# Mutating an antibody Fv against a helical face of FliS

The site on the bacterial flagellar secretion chaperone FliS posed a problem of mixed chemistry. Its helices presented leucine, valine and isoleucine side chains among acidic and basic ones, so a binder had to cover nonpolar surface while leaving the nearby charges either paired or in water.

The FliS sequence: MVKTVYNYLENQVKNADPLDLVIMLYGKAIACLKISKNTIEAGLNTPEDVKKKAENLSKATEIIAYLQGSLNFEKGGEIAKNLNEVYQTLLNELLVANSRNDVQKIADSIEVLEKLKKTWEELKCQDQT

The starting Fv: VH: EVQLQQSGAELVKPGASVKLSCTASGFTFTDYYMHWVKQRPEQGLEWIGRIYPGDGATRYDPKFQGKATITADTSSNSAYLQVSSLTSEDTAVYYCARGQSLPFAMDYWGQGTSVTVSS VL: DIQMTQTTSSLSASLGDRVTISCRASQDLLVFLNWYQQKPDGTVKLLIYYVDKLHSGVPSRFSGSGSGTDYSLTISNLEQEDVATYFCQQSLGPPWTFGGGTKLEIK

Predicted structure:
Amino acid sequence: MVKTVYNYLENQVKNADPLDLVIMLYGKAIACLKISKNTIEAGLNTPEDVKKKAENLSKATEIIAYLQGSLNFEKGGEIAKNLNEVYQTLLNELLVANSRNDVQKIADSIEVLEKLKKTWEELKCQDQT
Amino acid sequence: EVQLQQSGAELVKPGASVKLSCTASGFTFTDYYMHWVKQRPEQGLEWIGRIYPGDGATRYDPKFQGKATITADTSSNSAYLQVSSLTSEDTAVYYCARGQSLPFAMDYWGQGTSVTVSS
Amino acid sequence: DIQMTQTTSSLSASLGDRVTISCRASQDLLVFLNWYQQKPDGTVKLLIYYVDKLHSGVPSRFSGSGSGTDYSLTISNLEQEDVATYFCQQSLGPPWTFGGGTKLEIK
Repeated sequence: MVKTVYNYLENQVKNADPLDLVIMLYGKAIACLKISKNTIEAGLNTPEDVKKKAENLSKATEIIAYLQGSLNFEKGGEIAKNLNEVYQTLLNELLVANSRNDVQKIADSIEVLEKLKKTWEELKCQDQT
Repeated sequence: EVQLQQSGAELVKPGASVKLSCTASGFTFTDYYMHWVKQRPEQGLEWIGRIYPGDGATRYDPKFQGKATITADTSSNSAYLQVSSLTSEDTAVYYCARGQSLPFAMDYWGQGTSVTVSS
Repeated sequence: DIQMTQTTSSLSASLGDRVTISCRASQDLLVFLNWYQQKPDGTVKLLIYYVDKLHSGVPSRFSGSGSGTDYSLTISNLEQEDVATYFCQQSLGPPWTFGGGTKLEIK
């Protein structure tokens, strides 16, 4: 799982620091979720549509699981504990979304990821001043 | 369209128990969390806990563990709050509220049920 | 538990005013800060989630801002229907907790 995610991103990640990697992983997870959502909204008319939907949801959940596994509980304290529960909620929601083709659960997942991604981007800008 | 209808006001004696109901309509009851919130007179809001009717899983504020019991009946689309061993500190308005797993918010609230514990 | 503080318990303003209600958390909430409105009749509605996202049907004169431990709700162009008590609430970590509320009145 972790090796698979890393291999997909290898050509895109050169000399990235940890915060840059997190921001990029959020962006990739969001992109995959949008593809799955759009595929469901188009109707899932062929076996290839179902495969595309499932593969993109799987890629997104692998990225979220990697982010969850990368949390530093020693340095992160309560933030790390709470963020771990956020990631677990996302994984559970996406499991249900895949089984039910639930567009709203995918949309809700995209919303929190976009909001958190913006928070990480703001932290990066503050760190540079 | 989304409605949460709560049971009527209760006047109860100390030491008794009370069971409040919240009946949902306009949405799939098993797909949402049902939360309970307490408001004592002229005080703020306290989150008691929640239930996911789809699997019956609950979570409580530790302050209410053993005092409050949250249940749900999917056949009647109703959530319940039971408060035991009543004291004057339990005199409050009790709200039920609906929430999705995300965005971690209570997006629709019932009208509230007044409970008065009178010695 | 994460503690939420609204130091202003009551606030008086005129119609058309811009009003800002403050909320402070005992720790960084990331994005998990909500605002609720409780009308005098007891009716409670979600106004804002994720710090600054308006819930469906909420007038655009309501806005939220803040980050870290400091958050604000702003009402521009105050209207009579805005007479209510406003609560901030954190949903980052259970138990979910509320600020003490800020009662808004029209003078």

All structures and outcomes here were computed, and none was measured. Residues are numbered sequentially along each chain, not by an antibody scheme. Binder residues are marked VH or VL, and unmarked ones belong to FliS. Each mutant was made from the best design so far and compared with it.

## VL Y50W

VL Y50, in CDR-L2, lay against E111, V112 and K115. With tryptophan there, predicted binding was greatly reduced. The mutant could not be placed reliably on FliS, so its contacts offered no explanation, though the larger ring may not have fitted. The tyrosine stayed.

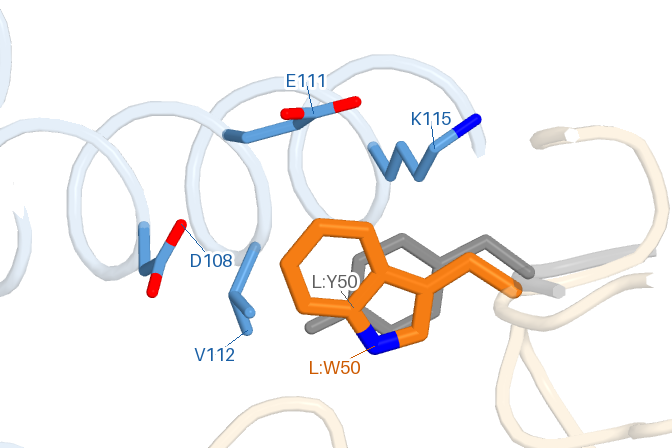
VL Y50W is shown with the old side chain in gray, the new one in orange, and FliS D108, E111, V112 and K115 in blue. In every panel, a dashed line is a polar contact in that particular model; only those that persist from model to model count as bonds in the text.

## VL Y49L

The framework residue VL Y49 touched E111 and hydrogen-bonded to it. The leucine mutant came out ahead in the prediction and became the best design so far.

Leucine made no lasting contact with FliS, but the heavy chain's contacts shifted. VH Y33 gained a hydrogen bond to E93, VH T30 gained a backbone hydrogen bond with R100, and VH D31 came near the like-charged D102. Meanwhile VH Q100 lost its bond to D108, and VH S101 let go of E93. The benefit may have come from a resettling of the whole Fv.

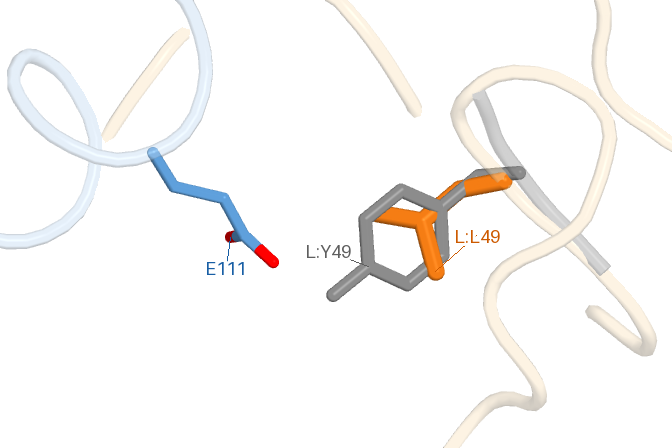
VL Y49L is shown beside FliS E111.

## VH Y33M

In CDR-H1, VH Y33 now rested against E93 and hydrogen-bonded to it. Computed binding went down with methionine, and the mutation was dropped. The new side chain found no steady partner, and the bonds from VH T30 and VH Y52 to R100 disappeared, although VH L102 reached S109. Methionine lacks a hydroxyl to offer a carboxylate, which probably loosened this polar patch.

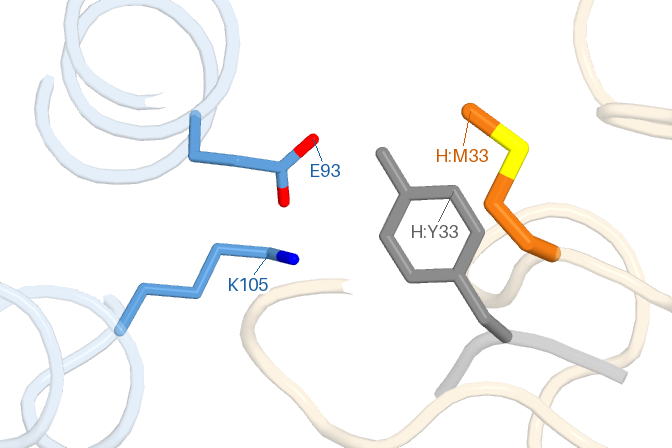
VH Y33M is shown with FliS E93 and K105.

## VL L92V

VL L92, in CDR-L3, sat against N82. Predicted affinity was far lower with valine, so leucine was retained. No dependable binding geometry emerged, which left the cause open. A shorter, beta-branched side chain may have failed to reach the helix or distorted the loop.

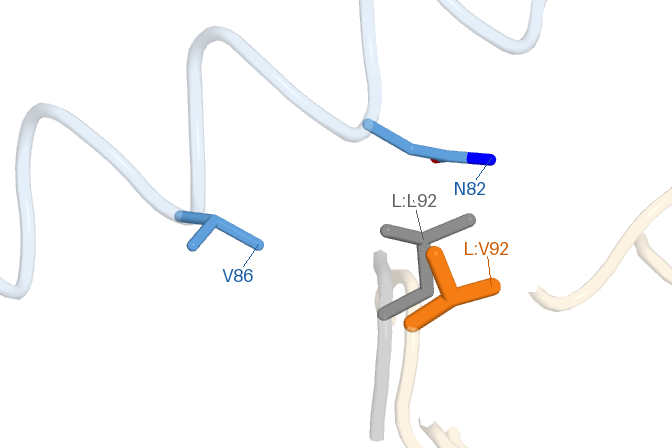
VL L92V is shown with FliS N82 and V86.

## VH Y52S

VH Y52, in CDR-H2, hydrogen-bonded to R100 and leaned on K105. The serine mutant came out far behind in the prediction and was discarded. Serine had no persistent contact with FliS. It kept a hydroxyl, but presumably could not deliver it to the target without the length of the ring.

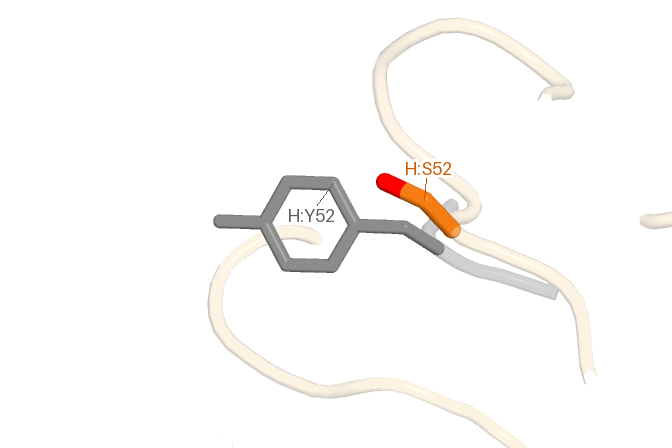
VH Y52S is shown with the old binder laid onto the new pose, and no FliS residue near enough to draw.

## VH R59L

VH R59, also in CDR-H2, formed a salt bridge with E85. Leucine reduced predicted binding, and arginine stayed. The leucine did not engage FliS, and a new contact between VL L30 and L83 evidently did not compensate. Loss of the charge pair was the simplest explanation.

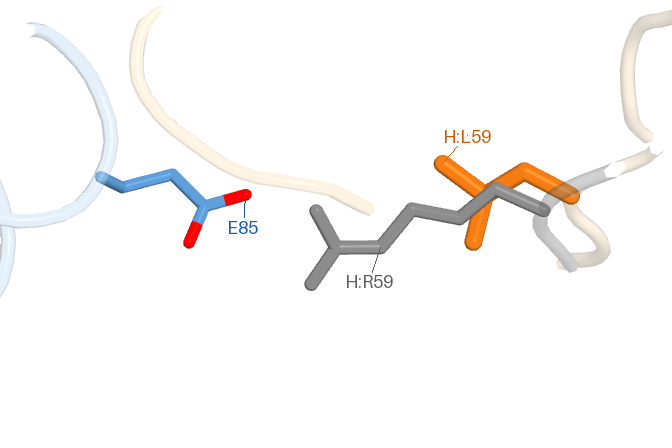
VH R59L is shown beside FliS E85.

## VL L30V

VL L30, in CDR-L1, touched V5, L116 and W120. Predicted binding was essentially unchanged with valine, which was not carried forward. Only the contact with W120 remained, suggesting that a small aliphatic group was enough here and that leucine's extra reach added little.

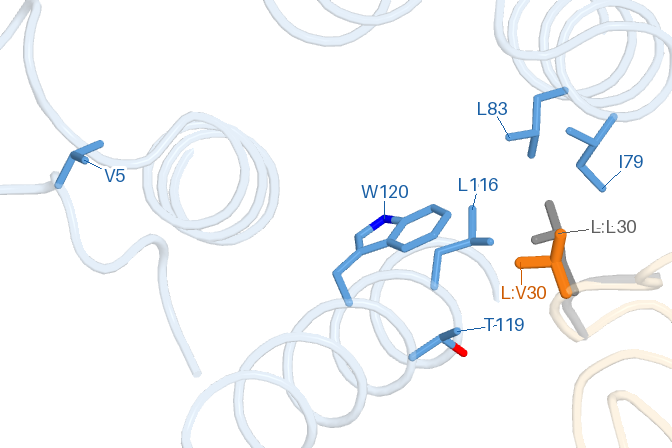
VL L30V is shown among FliS residues including V5, L116 and W120.

## VH Y52I

Isoleucine replaced the CDR-H2 tyrosine that bonded to R100 and lay against K105. Computed binding fell sharply, and the tyrosine was kept. Isoleucine held no steady contact, VH T30 lost its bond to R100, and VH Y33 no longer rested against E93. Taken with the serine result, this suggested that neither a hydroxyl nor nonpolar bulk sufficed, and that the position needed the reach or flat face of tyrosine.

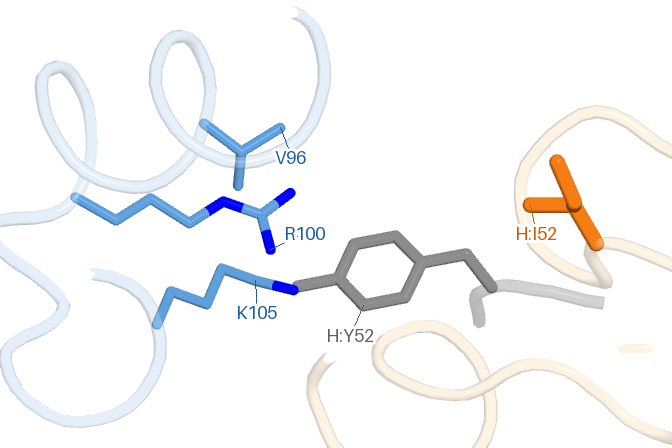
VH Y52I is shown with FliS V96, R100 and K105.

## VL L92Y

Tyrosine took the place of the CDR-L3 leucine that touched N82. This mutant finished far behind in the prediction and was set aside. Yet the ring contacted N82, L83 and V86, and its hydroxyl hydrogen-bonded to the backbone of I79 and L83. Those contacts did not explain the loss. One possibility was that burying a hydroxyl against an already hydrogen-bonded helix cost more than the new bonds returned.

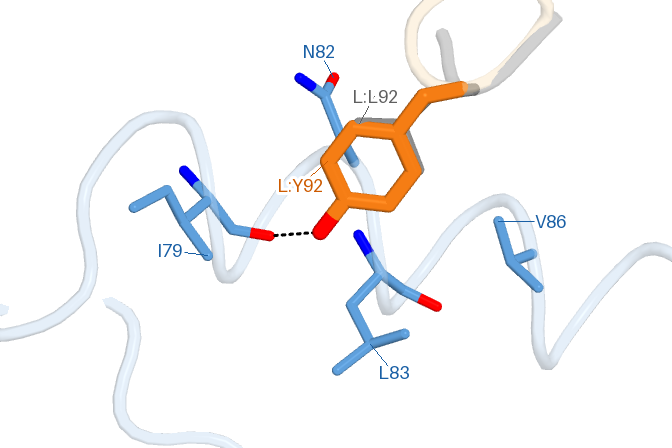
VL L92Y is shown with FliS I79, N82, L83 and V86.

## VH Q100R

VH Q100, in CDR-H3, had been without a steady partner since VL Y49L was adopted. With arginine, predicted affinity was much higher, making VL Y49L + VH Q100R the best design so far.

The arginine lay along Q104 and D108 and formed a salt bridge with D108. VH S101 regained E93 and VH L102 regained T89, while the VH T30 and VH Y33 hydrogen bonds were lost and VH D31 was no longer close to D102. A long, positive side chain probably anchored the loop at an acidic spot that glutamine no longer held, and relief of charge repulsion may have helped.

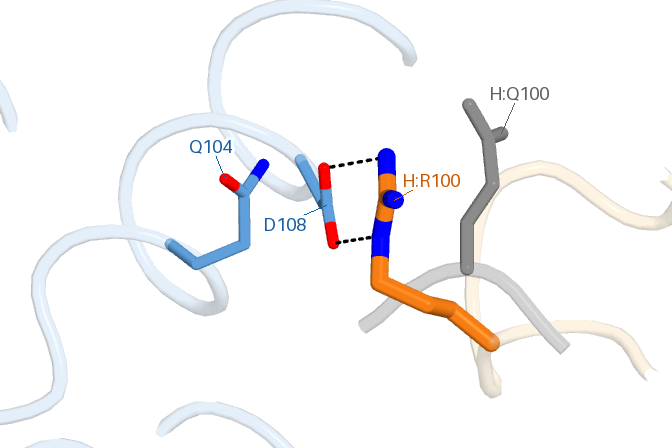
VH Q100R is shown with FliS Q104 and D108.

## VL L92F

VL L92 still touched only N82 when it was changed to phenylalanine. Predicted binding improved, and the best design so far became VL Y49L + VH Q100R + VL L92F.

The ring spread across I79, N82, L83 and V86. This largely nonpolar patch seemed to reward reach, which valine lacked, and to penalize a buried hydroxyl, which tyrosine brought. Those mutants were made before VH Q100R, however, so the comparison did not isolate the hydroxyl.

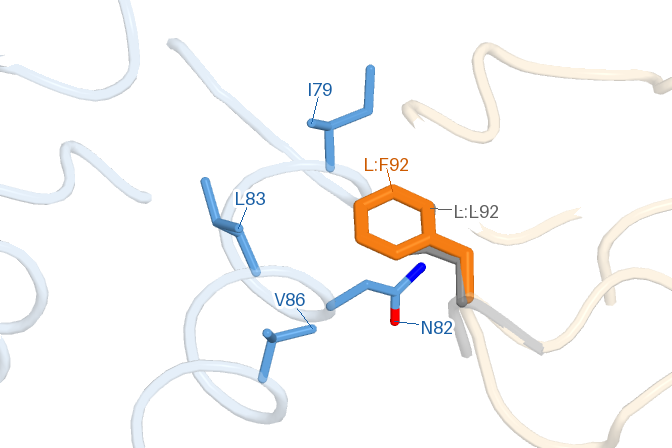
VL L92F is shown with FliS I79, N82, L83 and V86.

## VL F32W

VL F32, in CDR-L1, covered V86, V112 and L116. Tryptophan left computed binding about level and was not adopted. It covered the same residues, while VH L102 picked up S109, VH P103 picked up D108, and VL F92 lost V86. The larger ring apparently redistributed contacts without a net gain.

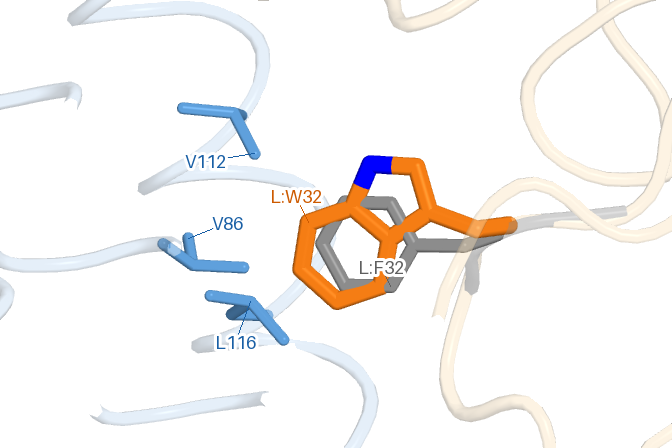
VL F32W is shown with FliS V86, V112 and L116.

## VL L30W

At this stage VL L30 rested against L116 and W120. Predicted affinity was lower with tryptophan, so leucine remained. The indole kept those partners and added Y8, I79, L83, T119 and L123, but VH F104 lost V86 and VL V31 lost L116. Since valine had been tolerated, the likely trouble was excess bulk that lifted other binder residues off the nonpolar surface.

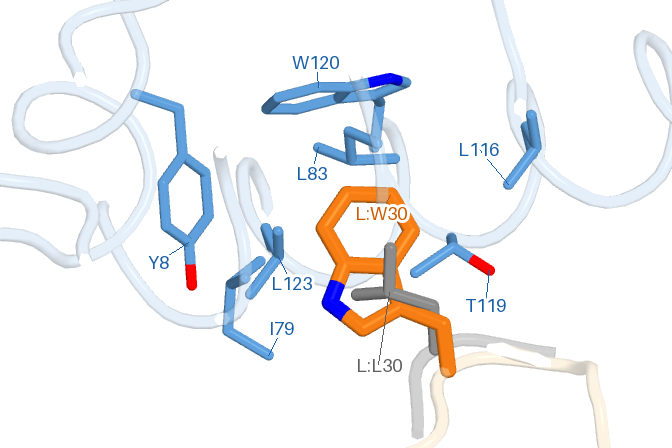
VL L30W is shown among FliS residues including Y8, L83, L116 and W120.

## VH S101G

VH S101, in CDR-H3, touched E93 and hydrogen-bonded to it. The glycine mutant came out roughly even in the prediction, and serine was kept. Glycine only grazed E93 and D108. Elsewhere, VH Y52 gained a hydrogen bond to K105, VH L102 took over V86 from VH F104, and VL D52 lost its salt bridge with K115. Either the serine's bond was worth little or the rearrangement offset its loss.

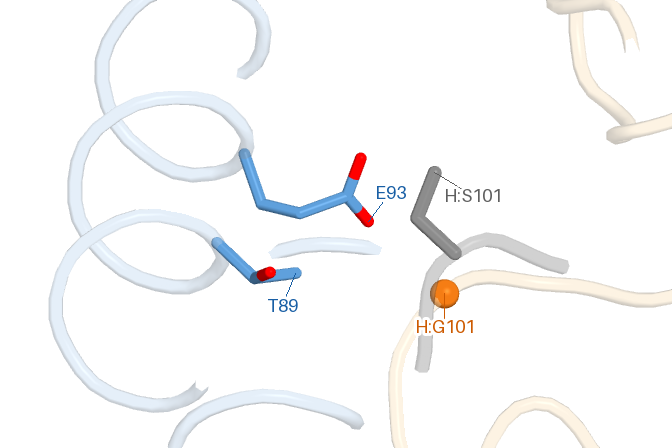
VH S101G is shown with FliS T89 and E93.

## VH L102V

VH L102, in CDR-H3, nestled against T89, L90 and V112. Valine made no appreciable difference to predicted binding and was not carried forward. It kept V112 and touched D108 in place of T89 and L90, which suggested that this position could accommodate aliphatic side chains of either size.

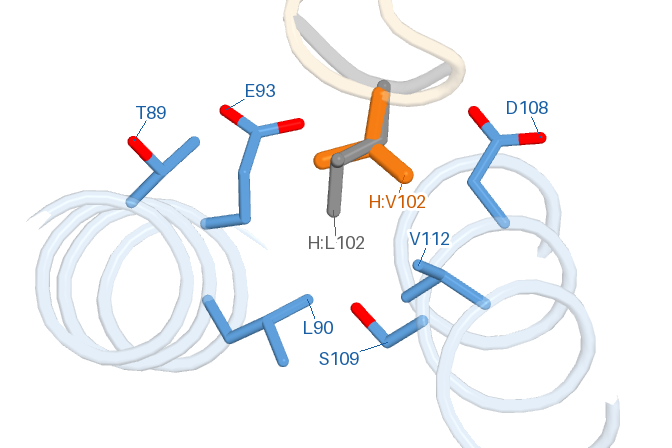
VH L102V is shown among FliS residues including T89, L90, D108 and V112.

## VL Y49L + VH Q100R + VL L92F

The best design overall carried these three mutations. Its predicted binding was greatly improved over the starting Fv, and its interface was modelled with confidence.

Its sequence: VH: EVQLQQSGAELVKPGASVKLSCTASGFTFTDYYMHWVKQRPEQGLEWIGRIYPGDGATRYDPKFQGKATITADTSSNSAYLQVSSLTSEDTAVYYCARGRSLPFAMDYWGQGTSVTVSS VL: DIQMTQTTSSLSASLGDRVTISCRASQDLLVFLNWYQQKPDGTVKLLILYVDKLHSGVPSRFSGSGSGTDYSLTISNLEQEDVATYFCQQSFGPPWTFGGGTKLEIK

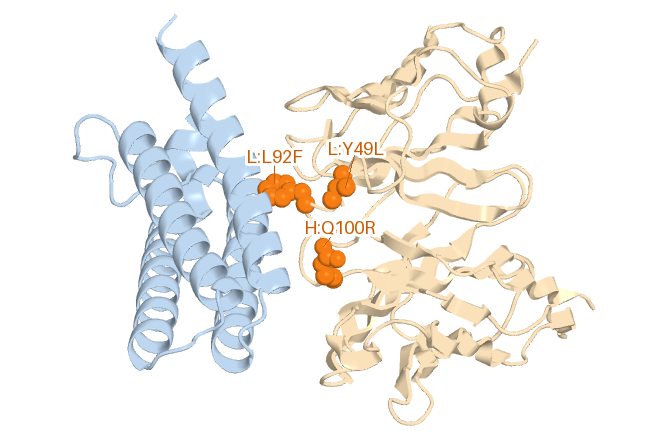
The final complex is shown with FliS in pale blue, the Fv in pale orange, and the side chains that differ from the start as orange spheres.

## What the predictions favored against FliS

On the nonpolar surface, the predictions favored phenylalanine at VL 92 against I79, L83 and V86, and an aromatic ring at VL 32 over V86, V112 and L116. Leucine and valine served about equally at VL 30 and VH 102. VH F104 and VL V31 also covered this surface but were never varied.

Around it, they favored arginines facing acidic residues, with VH 100 paired to D108 and VH 59 to E85. Tyrosine was preferred at VL 50 and VH 52, where the ring lay alongside long charged side chains, and at VH 33 near E93. At VL 49, leucine was preferred to tyrosine even without a direct contact.

The changes to avoid were replacing the tyrosines at VH 33 and VH 52 with non-aromatic residues, removing the charge at VH 59, placing tryptophan at VL 30 or VL 50, and placing valine or tyrosine at VL 92. Touching more of FliS did not by itself raise predicted affinity. A larger side chain appeared to help when its polarity matched the patch and it left the surrounding nonpolar contacts intact.